# Mutating an antibody Fv against a DUF721 domain-containing protein

Target, a DUF721 domain-containing protein from Cryptobacteroides: MKMSKIIDRADAVQMDHLVKGFIREMQIAAGLDSQLVREAWDKASGAGAYTLGCSYRNGRLYVSISTSVQRSRLLLQKRSIMNEINRILSYDSLFTGKADGTPPVTDIIMK

Starting Fv, with each chain numbered sequentially: VH: EVQLQQSGTVLARPGTSVKMSCKASGYTFTRYQMHWVKQRPGQGLEWIGSINIGKGKINYKQKFKGKAKLTAVTSASTAYMEVNSLTNEDSAVYYCTRNDPSYGFDYWGQGTLVTVSA VL: DIQMTQTTSSLSASLGDRVTIGCRASQDIGFALNWYQQKPDGAVRLLIYYADALDSGVPSRFSGSGSGTHFSLTISNLEQEDIGTYFCHQFKNAPHTFGSGTKLEIK

A model of the two together, with the target as the first chain:
């Protein structure tokens, strides 16, 4: 993964360009992290086919599950699924979230 | 097989600095974070901060920002902590510990005793 | 910061006893809690991760339970080698925080 490099030379004209480039790279990294979390959810839960929507923000994973039967089954497995998601993300070289020994996913909210 | 070997006891004067080491073996050094924990005599454990060697990120507990400095030398599989401006409150055993994302602090060094006396 | 409370600072028990050590978090930490043993010589080892999972090589007489804000470590059939101090550790949010420890002595 390639994080943005801060350019050694800085001047007033280049500063605005650098800030905009930095914001764009941060948006790409955040989007990649969300995609990696969705892929980890699919692998850990085996419920990709039942997942209508998936979003990740502020450590919370929001999933929309197609049937109440599947949602109830997945809720019983919530702890093990969350542990597996965090394990998958910890070994992923592209995942940029949390680097201080705390888990990236702290809750799964199933709708 | 995983081992964290820490440097030996330090006797130091107030106002000086100490730099201690934690040499890792038995695993791929860059795949794990190294954390540092302080224990004053007869007291509990206090997290100082972490260095994520592979991602190049360092985190400190707020009270240790500017007080402790975490570094690592990858070619030597060694993490370091420097504590500056020593006072009696810095007299403690300092542990390095590896963070595994699945298991937490799964291996600990033996501790480095730092004694600060006038 | 999340405060971790171990109200029992020391505990004295006999060989073969069952002992339970409590730990309380100041806010919901889910299952993000580990238990560590510190031997009298200062050596520290992981016992329990994610509240109730036993680390490799740890005797099955150790067990953990709880979630949210209340957690416990149980040692059944107490042995001489279990002497030491037991710490809980929350890792839900930085800064990482520990309980003050519970010292276990064998009488």
């Amino acid at each position: 993964m390639k994080m943005s490099k801060i350019i050694d030379r800085a001047d007033a004209v280049q500063m605005d360009h650098l800030v905009k480039g930095f914001i764009r790279e941060m948006q790409i990294a955040a989007g990649l992290d969300s995609q990696l979390v969705r892929e980890a959810w699919d692998k850990a839960s085996g419920a990709g086919a039942y997942t209508l929507g998936c979003s990740y923000r502020n450590g919370r994973l929001y999933v929309s599950i197609s049937t109440s039967v599947q949602r109830s089954r997945l809720l019983l497995q919530k702890r093990s699924i969350m542990n597996e998601i965090n394990r998958i993300l910890s070994y992923d070289s592209l995942f940029t979230g949390k680097a201080d020994g705390t888990p990236p996913v702290t809750d799964i909210i199933m709708k | 097989e995983v081992q964290l070997q820490q440097s030996g006891t330090v006797l130091a004067r107030p106002g000086t600095s100490v730099k201690m080491s934690c040499k890792a073996s038995g695993y791929t050094f860059t795949r794990y974070q190294m954390h540092w924990v302080k224990q004053r005599p007869g007291q509990g454990l206090e997290w100082i901060g972490s260095i994520n060697i592979g991602k190049g990120k360092i985190n400190y507990k707020q009270k240790f920002k500017g007080k402790a400095k975490l570094t690592a030398v990858t070619s030597a599989s060694t993490a370091y902590m420097e504590v500056n401006s020593l006072t009696n409150e810095d007299s403690a055993v300092y542990y390095c510990t590896r963070n595994d994302p699945s298991y937490g602090f799964d291996y600990w060094g033996q501790g480095t005793l730092v004694t600060v006396s006038a | 910061d999340i405060q971790m409370t171990q109200t029992t600072s020391s505990l004295s028990a006999s060989l073969g006893d069952r002992v339970t050590i409590g730990c309380r978090a100041s806010q919901d930490i889910g299952f993000a809690l580990n238990w560590y043993q510190q031997k009298p010589d200062g050596a520290v080892r992981l016992l329990i991760y994610y509240a109730d999972a036993l680390d490799s090589g740890v005797p099955s007489r150790f067990s953990g339970s709880g979630s949210g804000t209340h957690f416990s470590l149980t040692i059944s059939n107490l042995e001489q080698e279990d002497i030491g101090t037991y710490f809980c550790h929350q890792f839900k949010n930085a800064p990482h925080t520990f309980g003050s420890g519970t010292k276990l002595e064998i009488k």

All structures here are computed, and every statement about binding is a prediction from a modeled interface rather than a measurement.

## Round 1

VL Y50→Q makes the Fv far more likely to bind, by the model. The CDR-L2 tyrosine lay against N83 in a target helix. Glutamine hydrogen bonds to that residue instead and keeps the backbone hydrogen bond to target R79, which suggests that an amide suits this polar spot better than a ring. VH K55 also gains a hydrogen bond to the target's L89 backbone, and VH P101 meets target R87. This design becomes the reference.

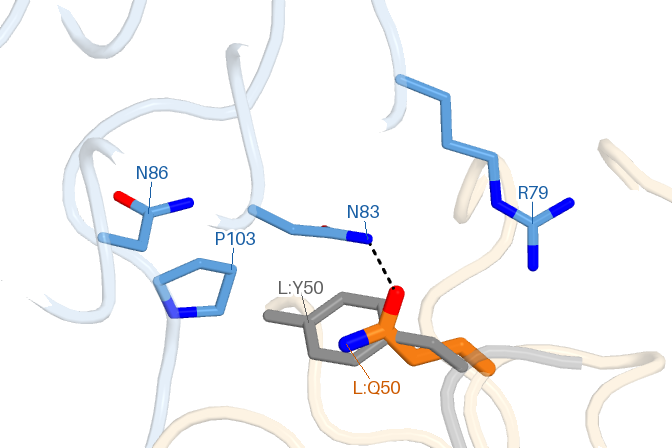
VL Y50→Q near target R79 and N83, with the old side chain gray, the new one orange and target residues blue. Each close-up shows one of several predicted models, with close polar atoms joined by dashes; the text goes by what most predictions agree on, which may be fewer bonds.

## Round 2

VH K57→Y scores below the reference. In CDR-H2, either side chain rests on target A99, but the surroundings change. VL F91 and VL A94 pick up contacts, while VH N52, VH P101 and VL H96 lose their packing on target A99, Y91 and G101, respectively. The rigid ring may fit this loop less easily than a flexible lysine, which stays.

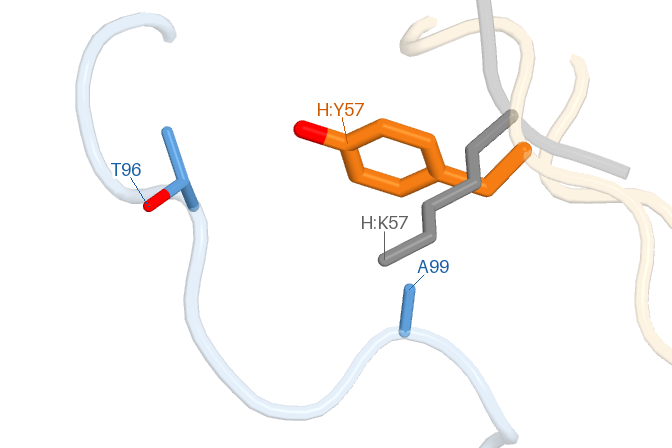
VH K57→Y beside target T96 and A99.

## Round 3

With VH Q33→E/VL K92→F, the model finds binding far less likely. VH Q33, in CDR-H1, hydrogen bonded to the target's G101 backbone; glutamate hardly reaches it. In CDR-L3, VL F92 keeps the contact with target T106 and adds a backbone hydrogen bond to K98. Elsewhere, VH K55 loses its bonds to the target's L89 and F95 backbone. An acid near target D100 is a plausible cause, though the mutations are not separated. Neither is kept.

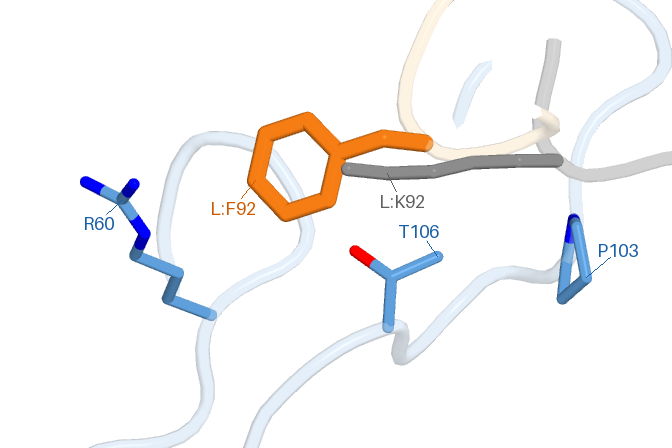
VL K92→F with target R60, P103 and T106.

## Round 4

VL F31→Y/VL K92→F scores above the reference and replaces it. Position 31 of CDR-L1 still leans on target R79, and VL F92 on target T106. The gains are nearby: VL N93 hydrogen bonds to target K98, and VL H96 reaches target T102. Neither mutation can claim the credit alone, but the return of VL F92 strengthens the suspicion against VH E33 in round 3.

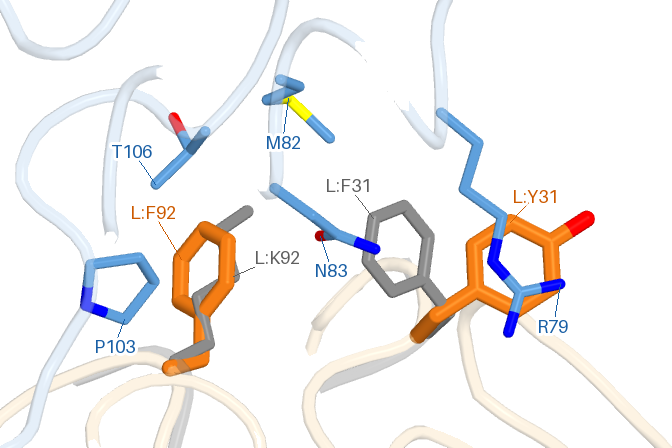
VL F31→Y/VL K92→F with target R79, M82, N83, P103 and T106.

## Round 5

VH S50→E/VL D52→A falls far below the reference. The model cannot place this Fv with confidence, so there are no new contacts to read. VH S50, in CDR-H2, only grazed target A99 and D100, and glutamate would bring bulk and a like charge toward that aspartate. In CDR-L2, alanine cannot make VL D52's salt bridge with target R79. Either change could be responsible, and both are dropped.

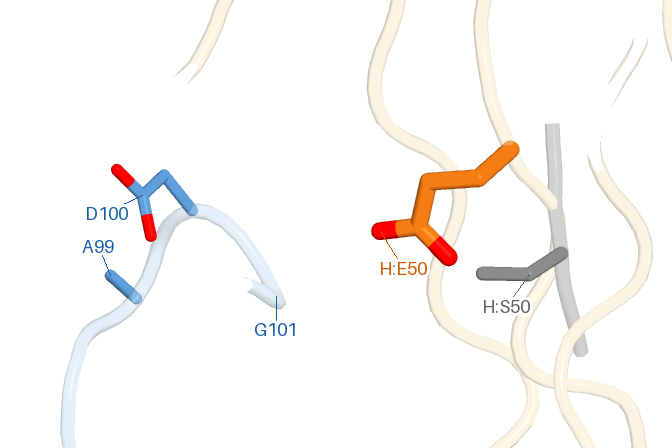
VH S50→E near target A99, D100 and G101.

## Round 6

By the model, VH Y32→F/VL Y31→P is less likely to bind. The Fv shifts on the target: VL P31 sits against D107 rather than R79, and VH position 32 loses its faint contact with Y91. VL D28 finds a salt bridge with target R60, but VH Q33, K55 and K57 give up contacts. Proline may reshape CDR-L1, though its effect is not isolated. The reference stands.

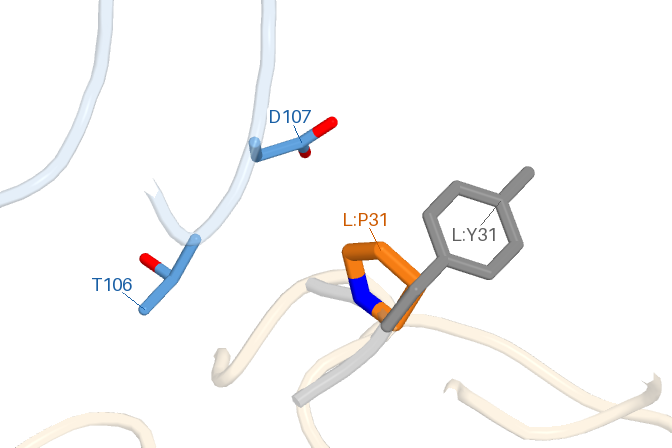
VL Y31→P near target T106 and D107, with the old binder laid onto the new pose.

## Round 7

VL A94→T scores below the reference and is set aside. This CDR-L3 alanine just brushed target D100 and T102. Threonine presses on D100, as VH Q33 now does too, while VL H96 loses target T102. A branched side chain may crowd the loop enough to disturb the histidine.

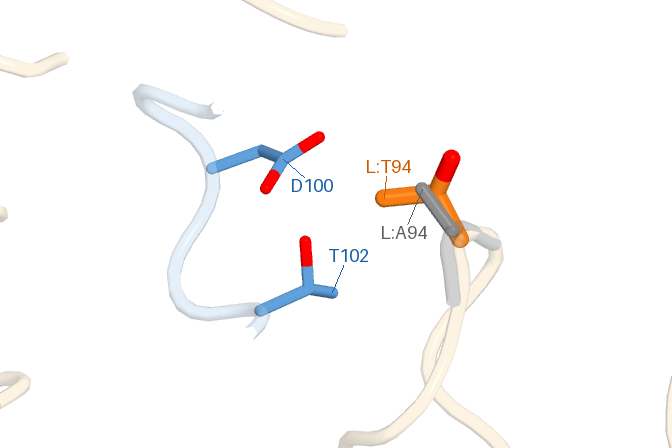
VL A94→T beside target D100 and T102.

## Round 8

VH Q33→L/VL A32→F is more likely to bind, by the model, and becomes the reference. Leucine trades the hydrogen bond to target G101 for packing on D100. In CDR-L1, phenylalanine reaches target P103 and T106, where alanine had no lasting contact. Its neighbor VL Y31 now touches target M82 and hydrogen bonds to N83, while VH N59 loses its bond to the target's A99 backbone. Added nonpolar packing probably outweighs the lost bonds, but each mutation's share is unknown.

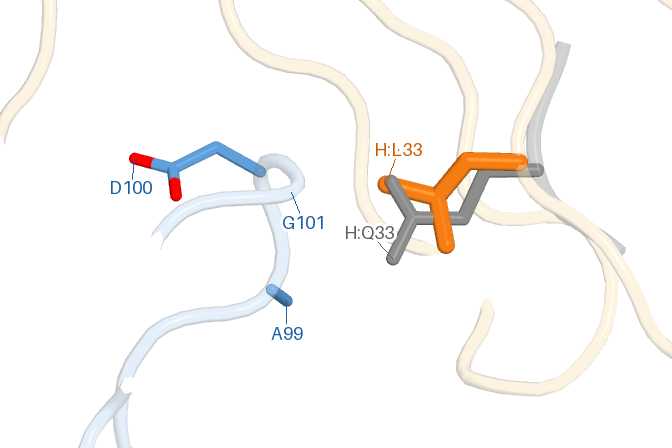
VH Q33→L with target A99, D100 and G101.

## Round 9

VH R31→Y scores about level with the reference. The CDR-H1 arginine lay against target Y91, and the tyrosine variant makes a backbone hydrogen bond to it instead. VH N59 also regains its bond to target A99. These exchanges bring no clear predicted benefit, so arginine stays.

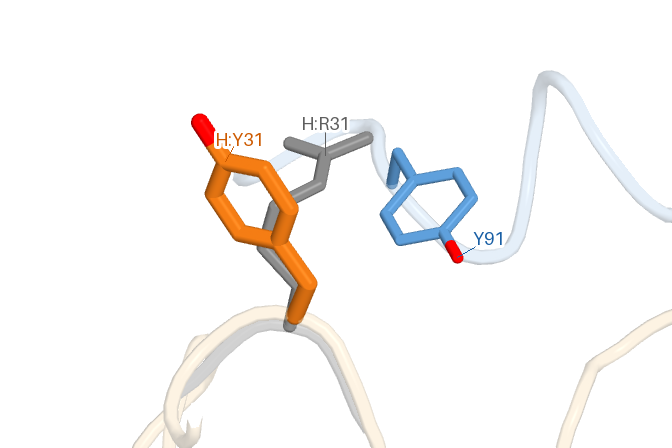
VH R31→Y next to target Y91.

## Round 10

For VL F92→Q, the predicted chance of binding is essentially unchanged. Glutamine rests on target T106 as phenylalanine did, so this contact does not seem to need an aromatic ring. The reference keeps VL F92.

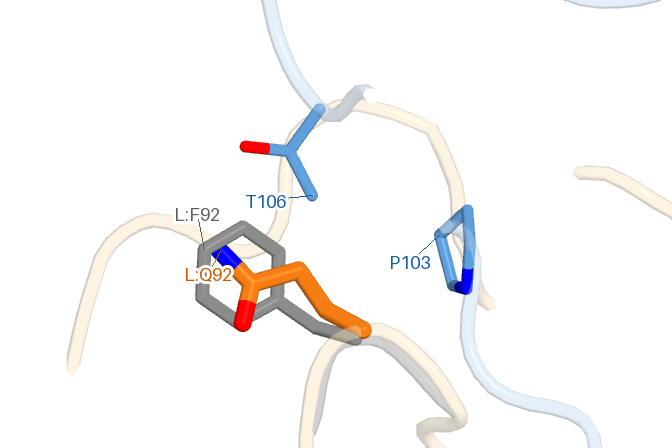
VL F92→Q near target P103 and T106.

## Round 11

VL F92→L/VL H96→V scores far below the reference and is discarded. Leucine holds on to target T106 and adds a backbone hydrogen bond to K98. The larger change is further along CDR-L3, where histidine hydrogen bonded to the target's D100 backbone and packed on G101 and T102. Valine, short and nonpolar, only skims T102. VH residues make new contacts with target A99 and G101, but VL Y31 loses its bond to N83. Given round 10, the missing histidine is the likelier cause.

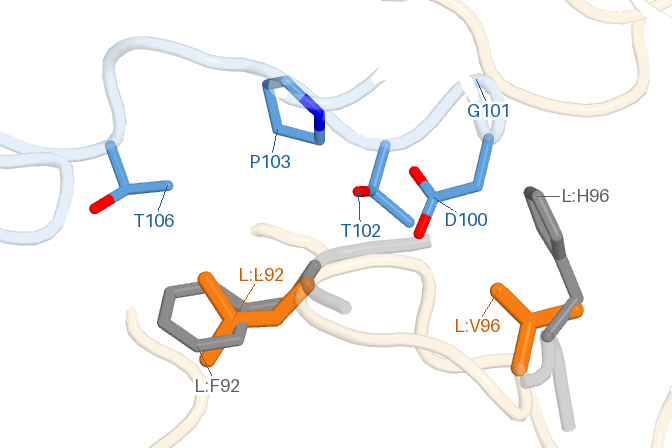
VL F92→L/VL H96→V along target D100, G101, T102, P103 and T106.

## Round 12

VL F32→M/VL F92→Y is about as likely to bind as the reference, by the model. Methionine covers target P103 and T106 as the ring did, and tyrosine stays on T106. Hydrophobic reach may matter more than aromaticity at VL position 32. Neither mutation is carried forward.

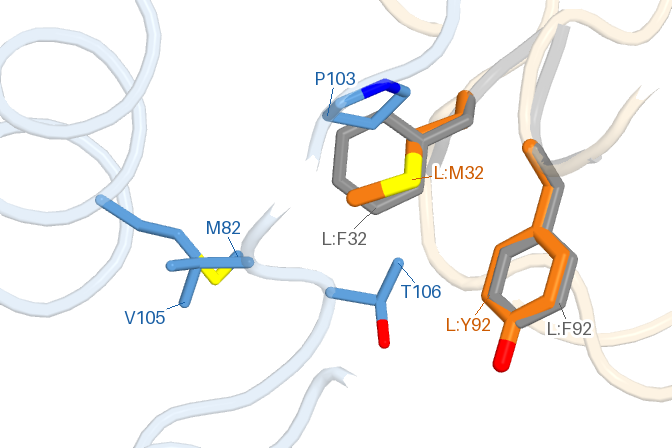
VL F32→M/VL F92→Y with target M82, P103, V105 and T106.

## Round 13

VH N59→D scores roughly even with the reference. This CDR-H2 position still sits against target D100, now with two negative charges close together. Repulsion might be expected, and the contacts do not explain why no clear penalty appears. Asparagine is retained.

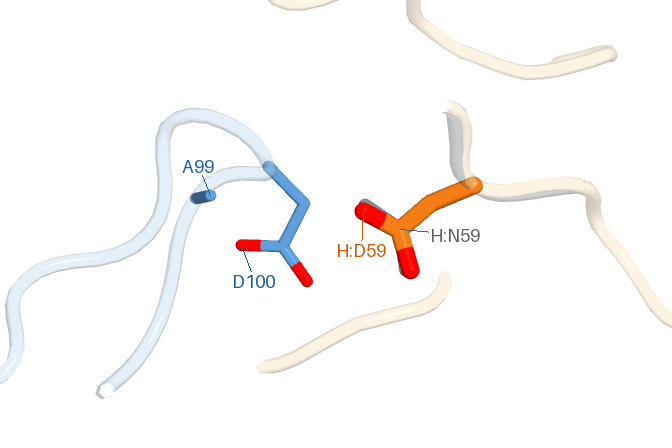
VH N59→D beside target A99 and D100.

## Round 14

The model rates VH N52→M/VL Y31→E less likely to bind. In CDR-H2, methionine firms up a marginal contact with target A99. Glutamate forms a salt bridge with target R79 but gives up tyrosine's packing on R79 and M82 and its hydrogen bond to N83. VH K55 also loses its bonds to the target's L89 and F95 backbone, and VL H96 leaves G101. The new contacts apparently do not cover these losses, and the pair is dropped.

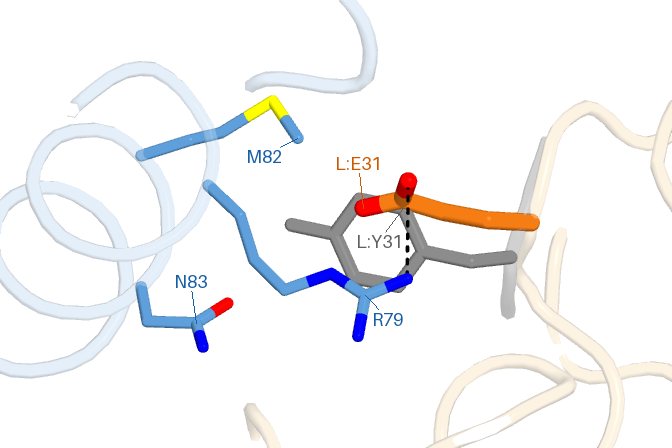
VL Y31→E facing target R79, M82 and N83.

## Round 15

VH N99→S/VL N93→H comes in below the reference, which stays. VH position 99, in CDR-H3, has only a glancing contact with the target either way. VL N93 hydrogen bonded to target K98, whereas histidine merely brushes T102. VH N59 and VL Q50 gain hydrogen bonds, but VL H96 loses target T102 and VH P101 loses target Y91. The missing K98 bond is a reasonable suspect, though it is not tested alone.

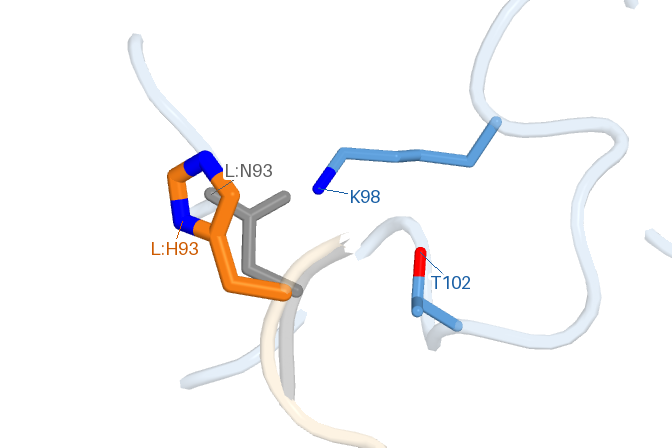
VL N93→H near target K98 and T102.

## Round 16

VL F92→E leaves the score about where it was. Glutamate lies against target T106, like every other residue tried here. The contact seems to need little more than the carbon portion of a side chain, and phenylalanine remains.

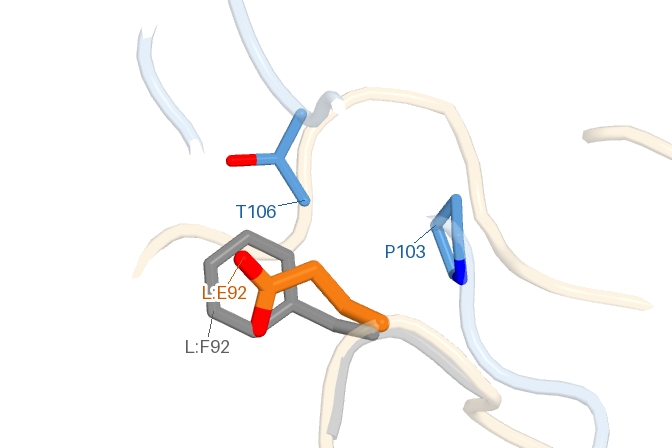
VL F92→E beside target P103 and T106.

## Round 17

VH R31→E scores on a par with the reference. Like the tyrosine in round 9, glutamate replaces packing on target Y91 with a backbone hydrogen bond to it. Reversing the charge has little predicted effect, suggesting that side-chain identity matters little here. Arginine is kept.

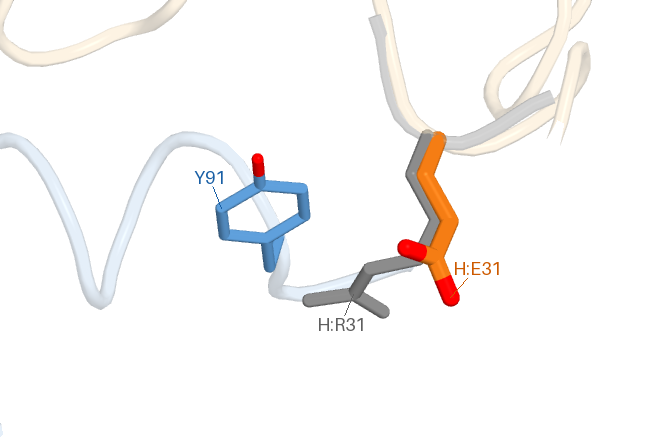
VH R31→E next to target Y91.

## The final design and what the target favors

The best design is the reference from round 8, carrying VH Q33→L/VL F31→Y/VL A32→F/VL Y50→Q/VL K92→F. It scores far above the starting Fv, and its predicted interface is confident.

Final sequence: VH: EVQLQQSGTVLARPGTSVKMSCKASGYTFTRYLMHWVKQRPGQGLEWIGSINIGKGKINYKQKFKGKAKLTAVTSASTAYMEVNSLTNEDSAVYYCTRNDPSYGFDYWGQGTLVTVSA VL: DIQMTQTTSSLSASLGDRVTIGCRASQDIGYFLNWYQQKPDGAVRLLIYQADALDSGVPSRFSGSGSGTHFSLTISNLEQEDIGTYFCHQFFNAPHTFGSGTKLEIK

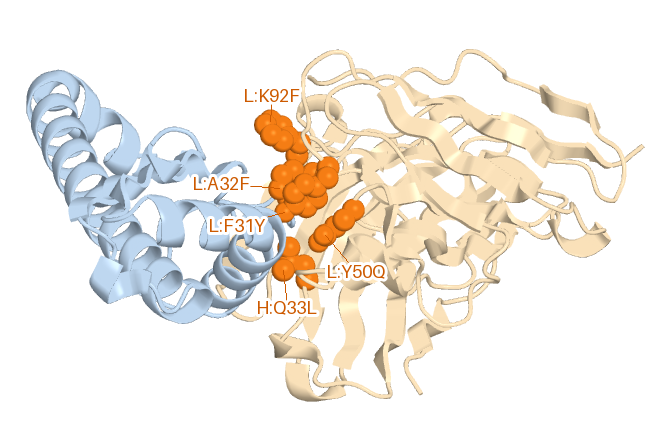
The final complex, with the target pale blue, the binder pale orange and side chains that differ from the start as orange spheres.

Along the target's helical R79, M82 and N83, the predictions favor polar partners backed by packing. VL Q50, the only gain traced to a single mutation, offers an amide to N83. VL Y31 both packs and hydrogen bonds, and VL D52 supplies an acid for R79.

Along the target loop from K98 to T106, they favor hydrogen bonding from VL N93 to K98 and from VL H96 to the D100 backbone. Nonpolar side chains complete the fit: leucine at VH 33 against D100, and phenylalanine or methionine at VL 32 over P103 and T106. In the final model, VH K55 also bonds to the target backbone at L89, D92 and F95, and VH P101 rests on S90 and Y91, though neither is mutated here.

VH 31 and VL 92 accept varied side chains, and VH 59 tolerates aspartate. The predictions disfavor tyrosine at VH 57 and threonine at VL 94. With less certainty, because the mutations came in pairs, they argue against glutamate at VH 33 or VH 50 near target D100, proline or glutamate at VL 31, and removing the polar side chains of VL D52, N93 or H96.